Engineer: The target is ferredoxin from Actinomycetota: MKLLLDQDTCQGYGLCQVAAPALVDLDDSGYARLIGGDSVPASERNHAHDAVAACPARALRVRA

The starting nanobody is: DVQLVESGGGVVQPGGSLRLSCVASGYTSSIFVTGWYRQAPGKEREKVAHILRDGRTFYADSAKGRFTISRDESKNTVYLQMNSLRPEDTAAYYCRAFSDVYRRDYWGQGTLVTVSS

Here is the predicted structure of the unmutated complex.
């Protein structure tokens, strides 16, 4: 499973970081970035789905 | 709903300071993030700073070291303290709040800042 981020779409809301703090961090300007690349550990699968759902701008998606 | 009203804009000399205020009313506990944006004539609107519900603050590169965002919960007010102002800071400044309950953004009317000698 991969978690993908479109940085051009991100608005800096920060809801994805709250939903998946092990997968998403916020840069110095408050925009999302992926921790350790786009691979999602099996233990983090539900957090990845939560981060996708949390983003109002739909900047995140998951892939198998 | 949520309503936002900005104030504190004006005309200042280069090197001067202004403090902008954004007063929120309505369902203010639903606000997850409040931010300041600006738009200079002929330019795209850009984020200046924002503050999350948990108190974390973030700044655009153009604002770091000169501007400070803060919040007074008792007044439902978010401030932007602008120091060392330059002519390129001249813009309309807008407050934006995102409600995670309503899942929508709210904008204020804007307040004009002019920095000129």
């Amino acid at each position: 499973m991969k978690l993908l981020l479109d940085q051009d779409t991100c608005q800096g809301y920060g809801l994805c970081q709250v939903a998946a703090p092990a997968l998403v961090d916020l840069d110095d300007s408050g925009y999302a970035r992926l921790i350790g690349g786009d691979s999602v550990p099996a233990s983090e699968r539900n957090h990845a789905h939560d981060a996708v759902a949390a983003c109002p701008a739909r900047a995140l998606r998951v892939r198998a | 709903d949520v309503q936002l009203v900005e104030s504190g804009g004006g005309v200042v000399q280069p090197g001067g300071s202004l403090r902008l205020s954004c007063v929120a009313s309505g369902y203010t506990s639903s606000i997850f993030v409040t931010g300041w944006y600006r738009q200079a004539p002929g330019k795209e609107r850009e984020k200046v700073a924002h503050i999350l519900r948990d108190g974390r603050t973030f700044y655009a590169d153009s604002a770091k070291g000169r501007f400070t965002i803060s919040r007074d919960e008792s007044k439902n007010t978010v401030y932007l303290q602008m120091n060392s102002l330059r002519p390129e800071d001249t813009a309309a400044y807008y407050c934006r709040a995102f409600s995670d309950v309503y899942r929508r953004d709210y904008w204020g009317q804007g307040t004009l800042v002019t920095v000129s000698s």

Analyst: Nothing here is measured in a lab; structures and outcomes alike are computer predictions.

Engineer: Is the nanobody with Arg56→Tyr, Arg96→Asn and Asp100→Tyr better, worse or the same as the start?

Analyst: Far worse, by prediction. The binder's Arg56 and Arg96 hydrogen-bond to target Gln17 and Tyr13 respectively, while Asp100 grazes target Leu15. The variant has no reliable pose, perhaps because neither replacement matches arginine's flexible reach.

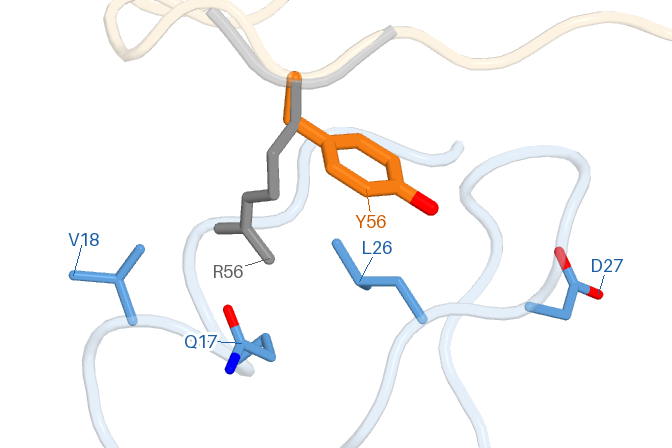
Arg56→Tyr overlaid on the earlier pose, with the old side chain gray, the new one orange, and target Gln17, Val18 and Leu26 blue. In every panel, a dashed line is a polar contact in that particular model; the text counts only contacts that most of the models share.

Engineer: I'm thinking about Arg56→Leu with Arg103→Trp. Worth it?

Analyst: Probably not; binding is predicted to fall sharply. Leucine cannot hydrogen-bond to target Gln17, and tryptophan is unlikely to reproduce both of Arg103's bonds to the target backbone at Ala53 and Ala54. No dependable pose emerges.

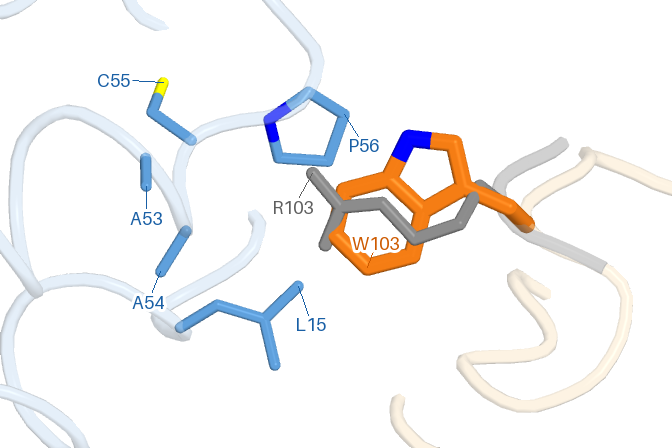
Arg103→Trp beside target Ala53, Ala54 and Pro56.

Engineer: Sort Phe32→Tyr with Phe98→Met: stronger binder, weaker binder or no change?

Analyst: Much weaker in the prediction, with placement uncertain. Phe32 normally rests on target Gly14 and Leu15, and Phe98 on target Tyr13, Leu15 and Pro56. Adding a hydroxyl and removing a ring may spoil this largely nonpolar fit.

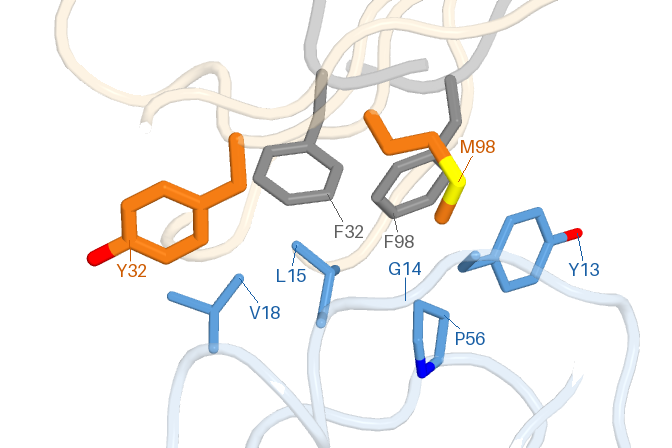
Phe98→Met and Phe32→Tyr near target Tyr13, Leu15 and Pro56.

Engineer: Is Arg56→Thr with Tyr59→His better, worse or the same?

Analyst: Predicted to be far worse, with no settled pose. Tyr59 bonds to target Ser29 through its backbone, which histidine retains, so suspicion leans toward threonine being too short to reach target Gln17.

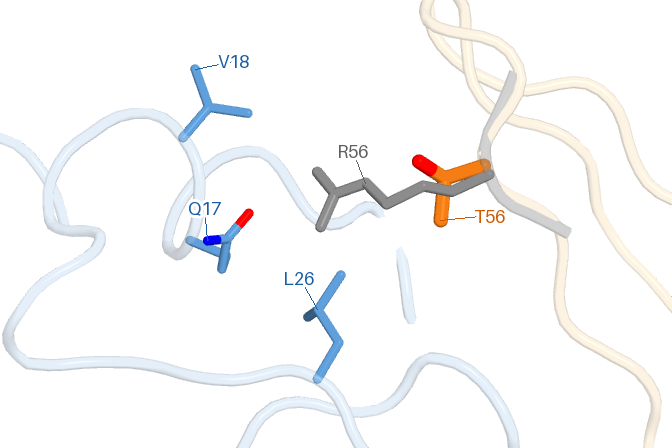
Arg56→Thr overlaid on the earlier pose near target Gln17.

Engineer: Are His50→Ser, Tyr59→Phe and Arg103→Tyr worth making?

Analyst: Probably, yes. A gain in binding is predicted, and all three carry forward. In CDR3, Tyr103 keeps the bond to target Ala54's backbone, loses the one to Ala53, and lies against Ala54 and Pro56, a nonpolar surface that plausibly suits a ring. In CDR2, Ser50 gives up histidine's contacts with target Gly12 and Gly30, while Phe59 keeps its bond to target Ser29 and adds a backbone-to-backbone bond with Asp28.

The binder's Lys47 also switches its bond from target Gln11 to Ser29 and meets Tyr31, and its Phe58 gains contact with target Asp28. No single mutation can take the credit.

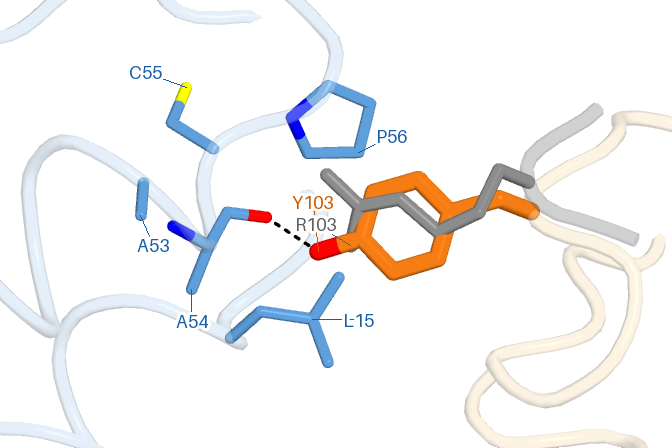
Arg103→Tyr beside target Ala53, Ala54 and Pro56.

Engineer: On that new design, is Phe58→Ala with Asp100→Leu stronger, weaker or unchanged?

Analyst: Much weaker, as modelled. Phe58 covers target Leu26, Asp28, Ser29 and Gly30, whereas Asp100 only brushes target Leu15. The variant cannot be placed reliably, plausibly because alanine leaves that broad patch uncovered.

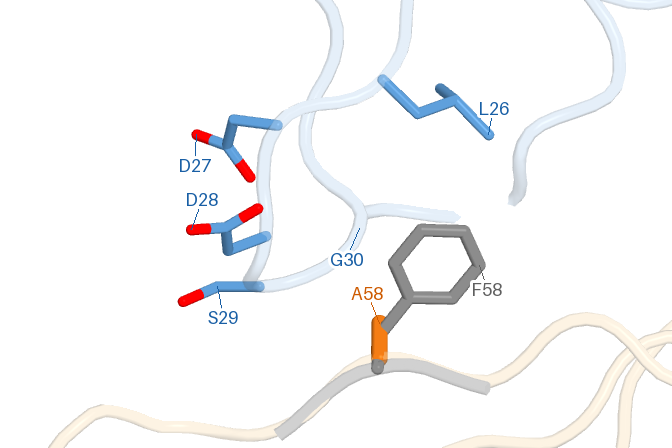
Phe58→Ala overlaid on the earlier pose near target Leu26 through Gly30.

Engineer: How do Phe32→Met, Phe59→Leu and Tyr103→Ser compare with the best design so far?

Analyst: They are predicted to be far worse. Phe32's ring, now on target Gly14, Leu15 and Val18, disappears, as does Tyr103's on target Ala54 and Pro56. Those losses may matter more than Phe59, which bonds through its backbone, but the new contacts are unresolved.

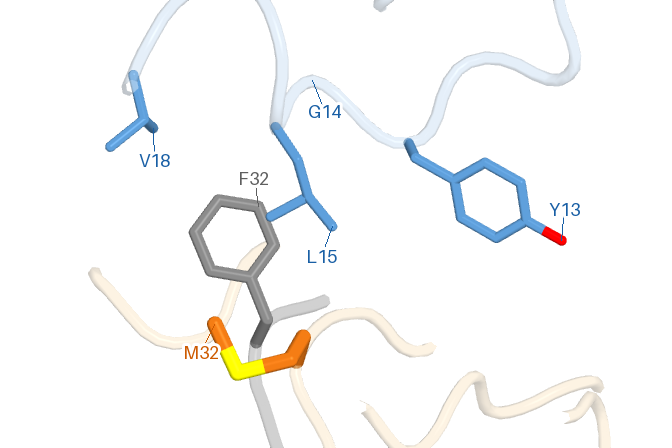
Phe32→Met near target Gly14, Leu15 and Val18.

Engineer: Would Tyr103→Ile with Asp105→Ile pay off?

Analyst: Probably not; a large drop in binding is expected, and the pose is uncertain. Tyr103 hydrogen-bonds to target Ala54, and Asp105 to target Tyr13. Isoleucine's hydrocarbon side chain can make neither bond, which may explain the drop.

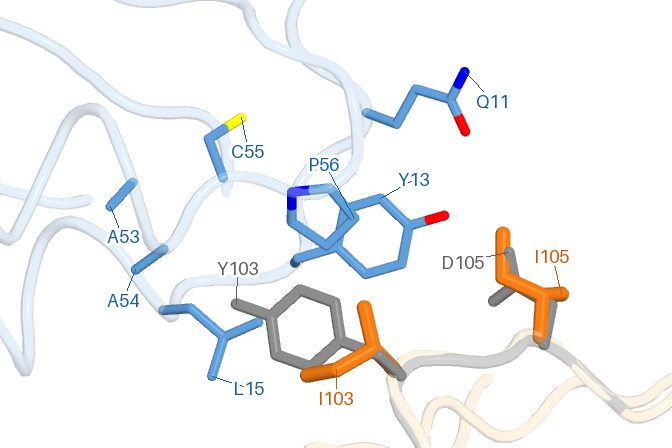
Tyr103→Ile and Asp105→Ile overlaid on the earlier pose near target Tyr13 and Ala54.

Engineer: Which bin for Leu52→Met, Arg56→Asn and Asp105→Trp: stronger, weaker or no change?

Analyst: Much weaker, by prediction, with no trustworthy pose. Leu52 only skims target Tyr13 and Leu26. Likelier causes are asparagine falling short of target Gln17, or bulky tryptophan replacing the small acceptor that bonds to target Tyr13.

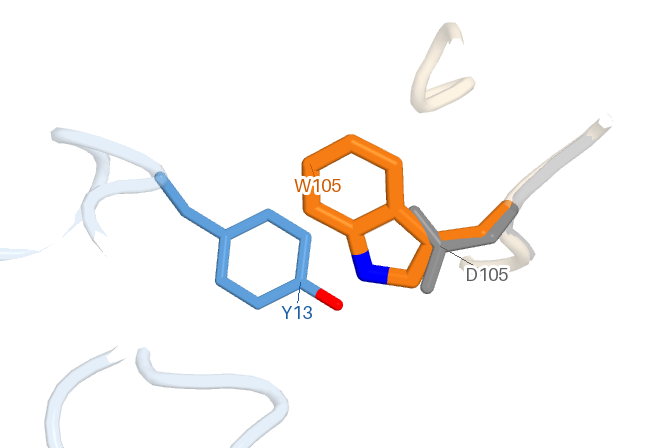
Asp105→Trp overlaid on the earlier pose near target Tyr13.

Engineer: Are Phe32→Asn, Val33→Ala and Phe98→Ile better, worse or the same?

Analyst: Far worse in the prediction. Phe32 and Phe98 both lean on target Leu15, and Val33 and Phe98 on target Tyr13. All three replacements are smaller, so they may leave gaps, though there is no firm pose to inspect.

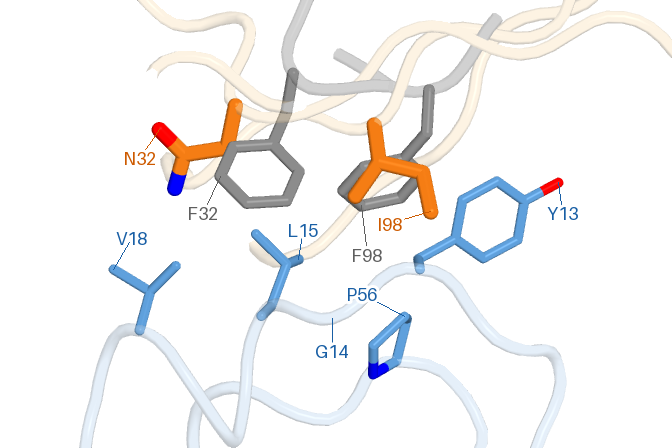
Phe98→Ile and Phe32→Asn near target Tyr13, Leu15 and Val18.

Engineer: Is Tyr103→Arg with Asp105→Phe worth it?

Analyst: Probably not; predicted binding falls steeply and the placement becomes unclear. Arginine removes the ring from target Pro56, but it does bond to target Ala54 in the starting design. That hints at a cost from Phe105, which cannot keep aspartate's hydrogen bond to target Tyr13.

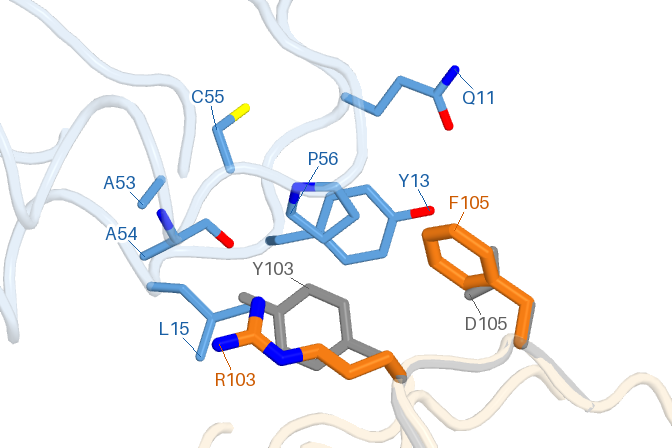
Tyr103→Arg and Asp105→Phe overlaid on the earlier pose near target Tyr13 and Pro56.

Engineer: Sort Leu52→Phe, Phe98→Met and Asp105→Asn: stronger, weaker or no change?

Analyst: Much weaker, as computed, with no convincing pose. Methionine lacks Phe98's flat face against target Tyr13, Leu15 and Pro56, asparagine removes the charge from Asp105's bond to target Tyr13, and Phe52 adds bulk at a marginal contact. Any could contribute.

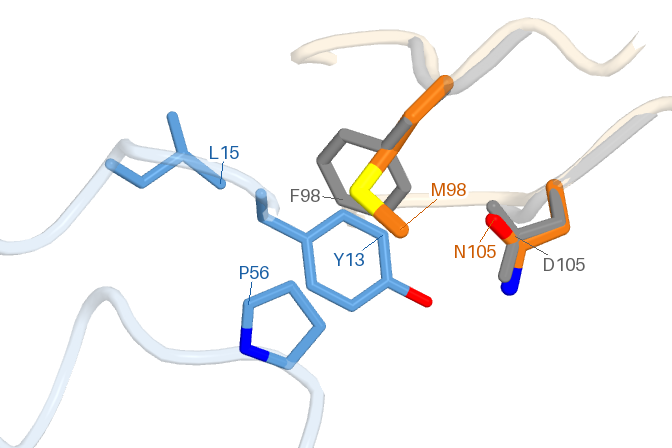
Phe98→Met and Asp105→Asn overlaid on the earlier pose near target Tyr13 and Leu15.

Engineer: Do Phe32→Tyr, Leu52→Pro and Tyr103→Phe leave it better, worse or the same?

Analyst: Far worse, the prediction says. Position 103 loses the hydroxyl suited to bonding with target Ala54, position 32 gains one beside the target's nonpolar Leu15 and Val18, and proline may distort CDR2. Without a reliable pose, these remain guesses.

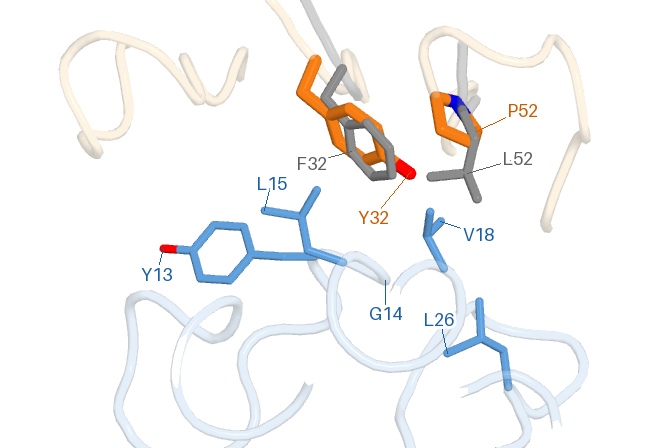
Phe32→Tyr and Leu52→Pro near target Tyr13, Leu15 and Leu26.

Engineer: I'm considering Val33→Tyr with Phe59→Lys. Worth it?

Analyst: Probably, yes. Binding is predicted to improve, and both carry forward. In CDR1, Val33 touches only target Tyr13, while the larger Tyr33 covers Gly12 too. Lys59 keeps the bonds to target Asp28 and Ser29, as expected of contacts made through its backbone. The binder's Arg96 now lies against target Tyr13, while Asp105 stops doing so but keeps its hydrogen bond. Wider coverage by the new ring may help, but neither mutation is tested alone.

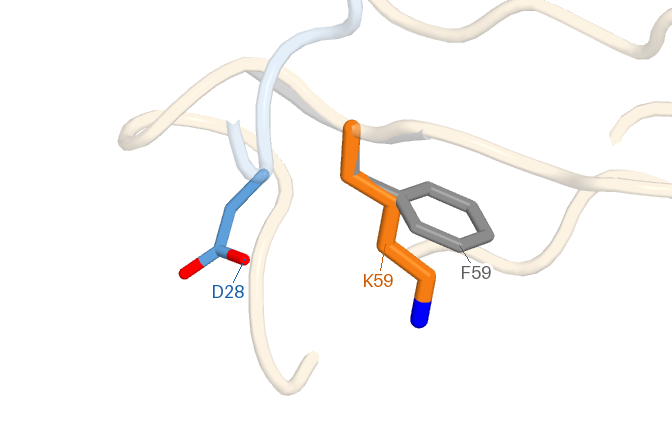
Phe59→Lys beside target Asp28.

Engineer: From there, do Tyr33→Val, Arg53→Pro and Tyr103→Leu count as stronger, weaker or no change?

Analyst: Much weaker, by prediction, with no clear pose. Valine removes the ring over target Gly12, and leucine cannot make Tyr103's bond to target Ala54. The binder's Arg53 has no consistent target contact, although proline there could reshape CDR2.

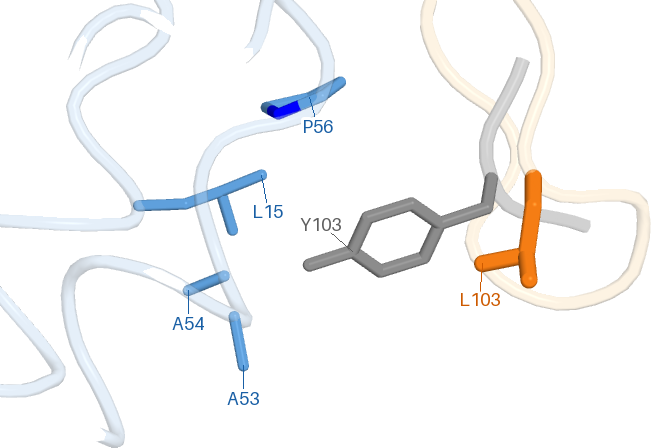
Tyr103→Leu overlaid on the earlier pose near target Ala54 and Pro56.

Engineer: Are Arg56→Ser, Phe58→Tyr and Phe98→His better, worse or the same as the best design so far?

Analyst: Predicted to be far worse. Serine probably cannot reach target Gln17, and the rings against target Leu26 and Leu15 both become more polar, which may make them costlier to bury. The variant's own contacts are uncertain.

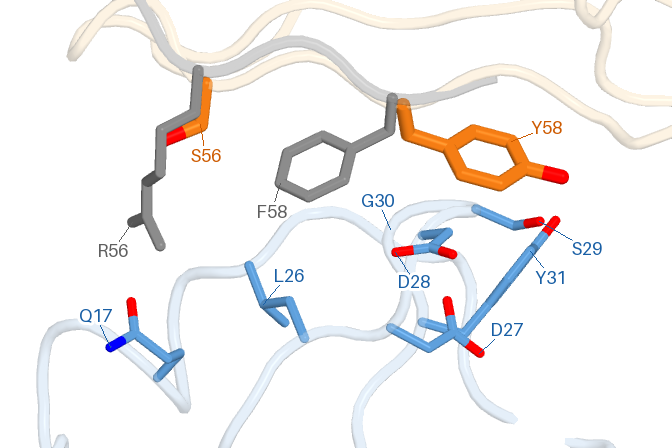
Phe58→Tyr and Arg56→Ser overlaid on the earlier pose near target Gln17 and Leu26.

Engineer: Is Arg56→Thr with Phe58→Thr worthwhile?

Analyst: Probably not; modelled binding drops heavily, leaving no dependable pose. Two short side chains replace the long link to target Gln17 and the ring across target Leu26, Asp28, Ser29 and Gly30, probably stripping away much of CDR2's contact.

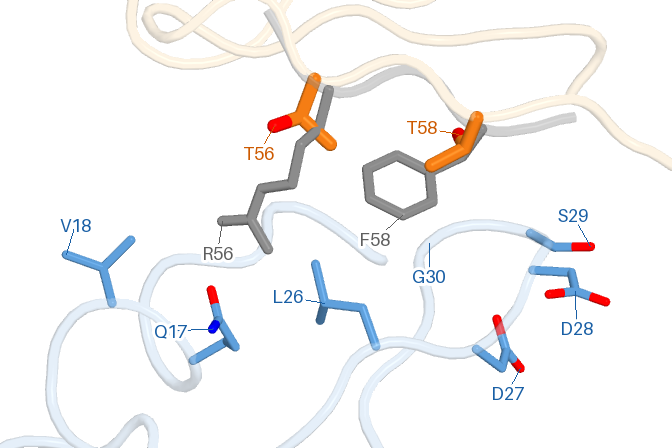
Phe58→Thr and Arg56→Thr near target Gln17, Leu26 and Ser29.

Engineer: Sort Leu52→Ile with Phe58→Arg: stronger, weaker or no change?

Analyst: Much weaker in the prediction. Arg58 covers the same target residues as phenylalanine and even adds a bond to target Asp27's backbone. However, Ile52 no longer grazes target Leu26, Tyr33 leaves target Gly12, and Lys59 loses its bond to target Ser29. These modest shifts don't fully explain so large a fall.

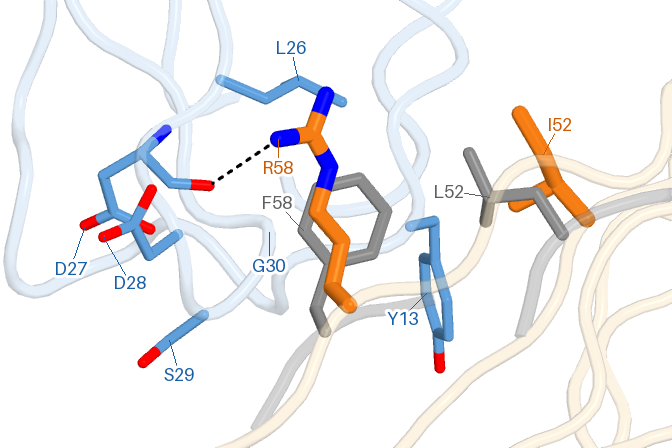
Phe58→Arg and Leu52→Ile near target Tyr13, Leu26 and Asp27.

Engineer: Are Phe32→Tyr, Tyr33→Leu and Tyr103→Arg better, worse or the same?

Analyst: Worse, by prediction. Tyr32 keeps target Leu15 but loses Gly14 and Val18, and Leu33 keeps target Tyr13 but loses Gly12. Arg103 still bonds to target Ala54 and touches Pro56, but no longer lies against Ala54. The binder's Arg96 shifts its bond with target Gln11 to that residue's backbone, and Asp105 regains packing against target Tyr13. Thinner packing at the mutated positions is a plausible cause.

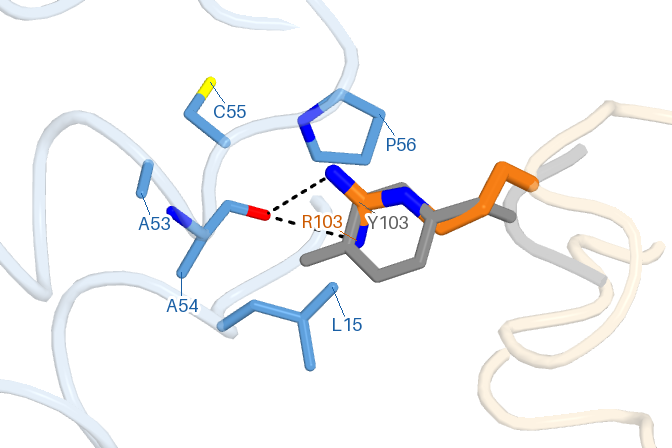
Tyr103→Arg beside target Ala54 and Pro56.

Engineer: Which design comes out best overall?

Analyst: The one carrying Val33→Tyr, His50→Ser, Tyr59→Lys (by way of phenylalanine) and Arg103→Tyr. It is predicted to bind far better than the start, with a confidently modelled interface.

Its sequence is: DVQLVESGGGVVQPGGSLRLSCVASGYTSSIFYTGWYRQAPGKEREKVASILRDGRTFKADSAKGRFTISRDESKNTVYLQMNSLRPEDTAAYYCRAFSDVYYRDYWGQGTLVTVSS

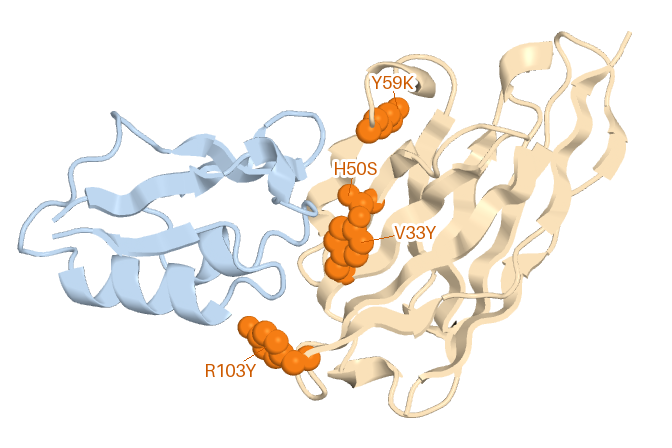
The final complex, with the target pale blue, the binder pale orange and side chains that differ from the start as orange spheres.

Engineer: What does this target want from a binder?

Analyst: The predictions favor aromatic rings spread across the site. The binder's Phe32, Tyr33 and Phe98 cover the target from Gly12 to Leu15, along with Val18 and Pro56. Phe58 spans target Leu26 and Asp28 to Gly30, and Tyr103 combines packing with a hydrogen bond at target Ala54.

Around those rings, they favor polar side chains of suitable reach: Arg56 for target Gln17, Arg96 for target Gln11 and Tyr13, and Asp105 for target Tyr13. From the framework, Lys47 bonds to target Ser29's backbone and Lys64 forms a salt bridge with target Asp28. Position 59 works through its backbone and accommodates tyrosine, phenylalanine or lysine, while position 50 can be small.

They disfavor shrinking the rings, making those at 32, 58 and 98 more polar, or replacing Arg56 or Asp105. Every step combines mutations, so these preferences are inferred from recurring patterns and are not established for any one position.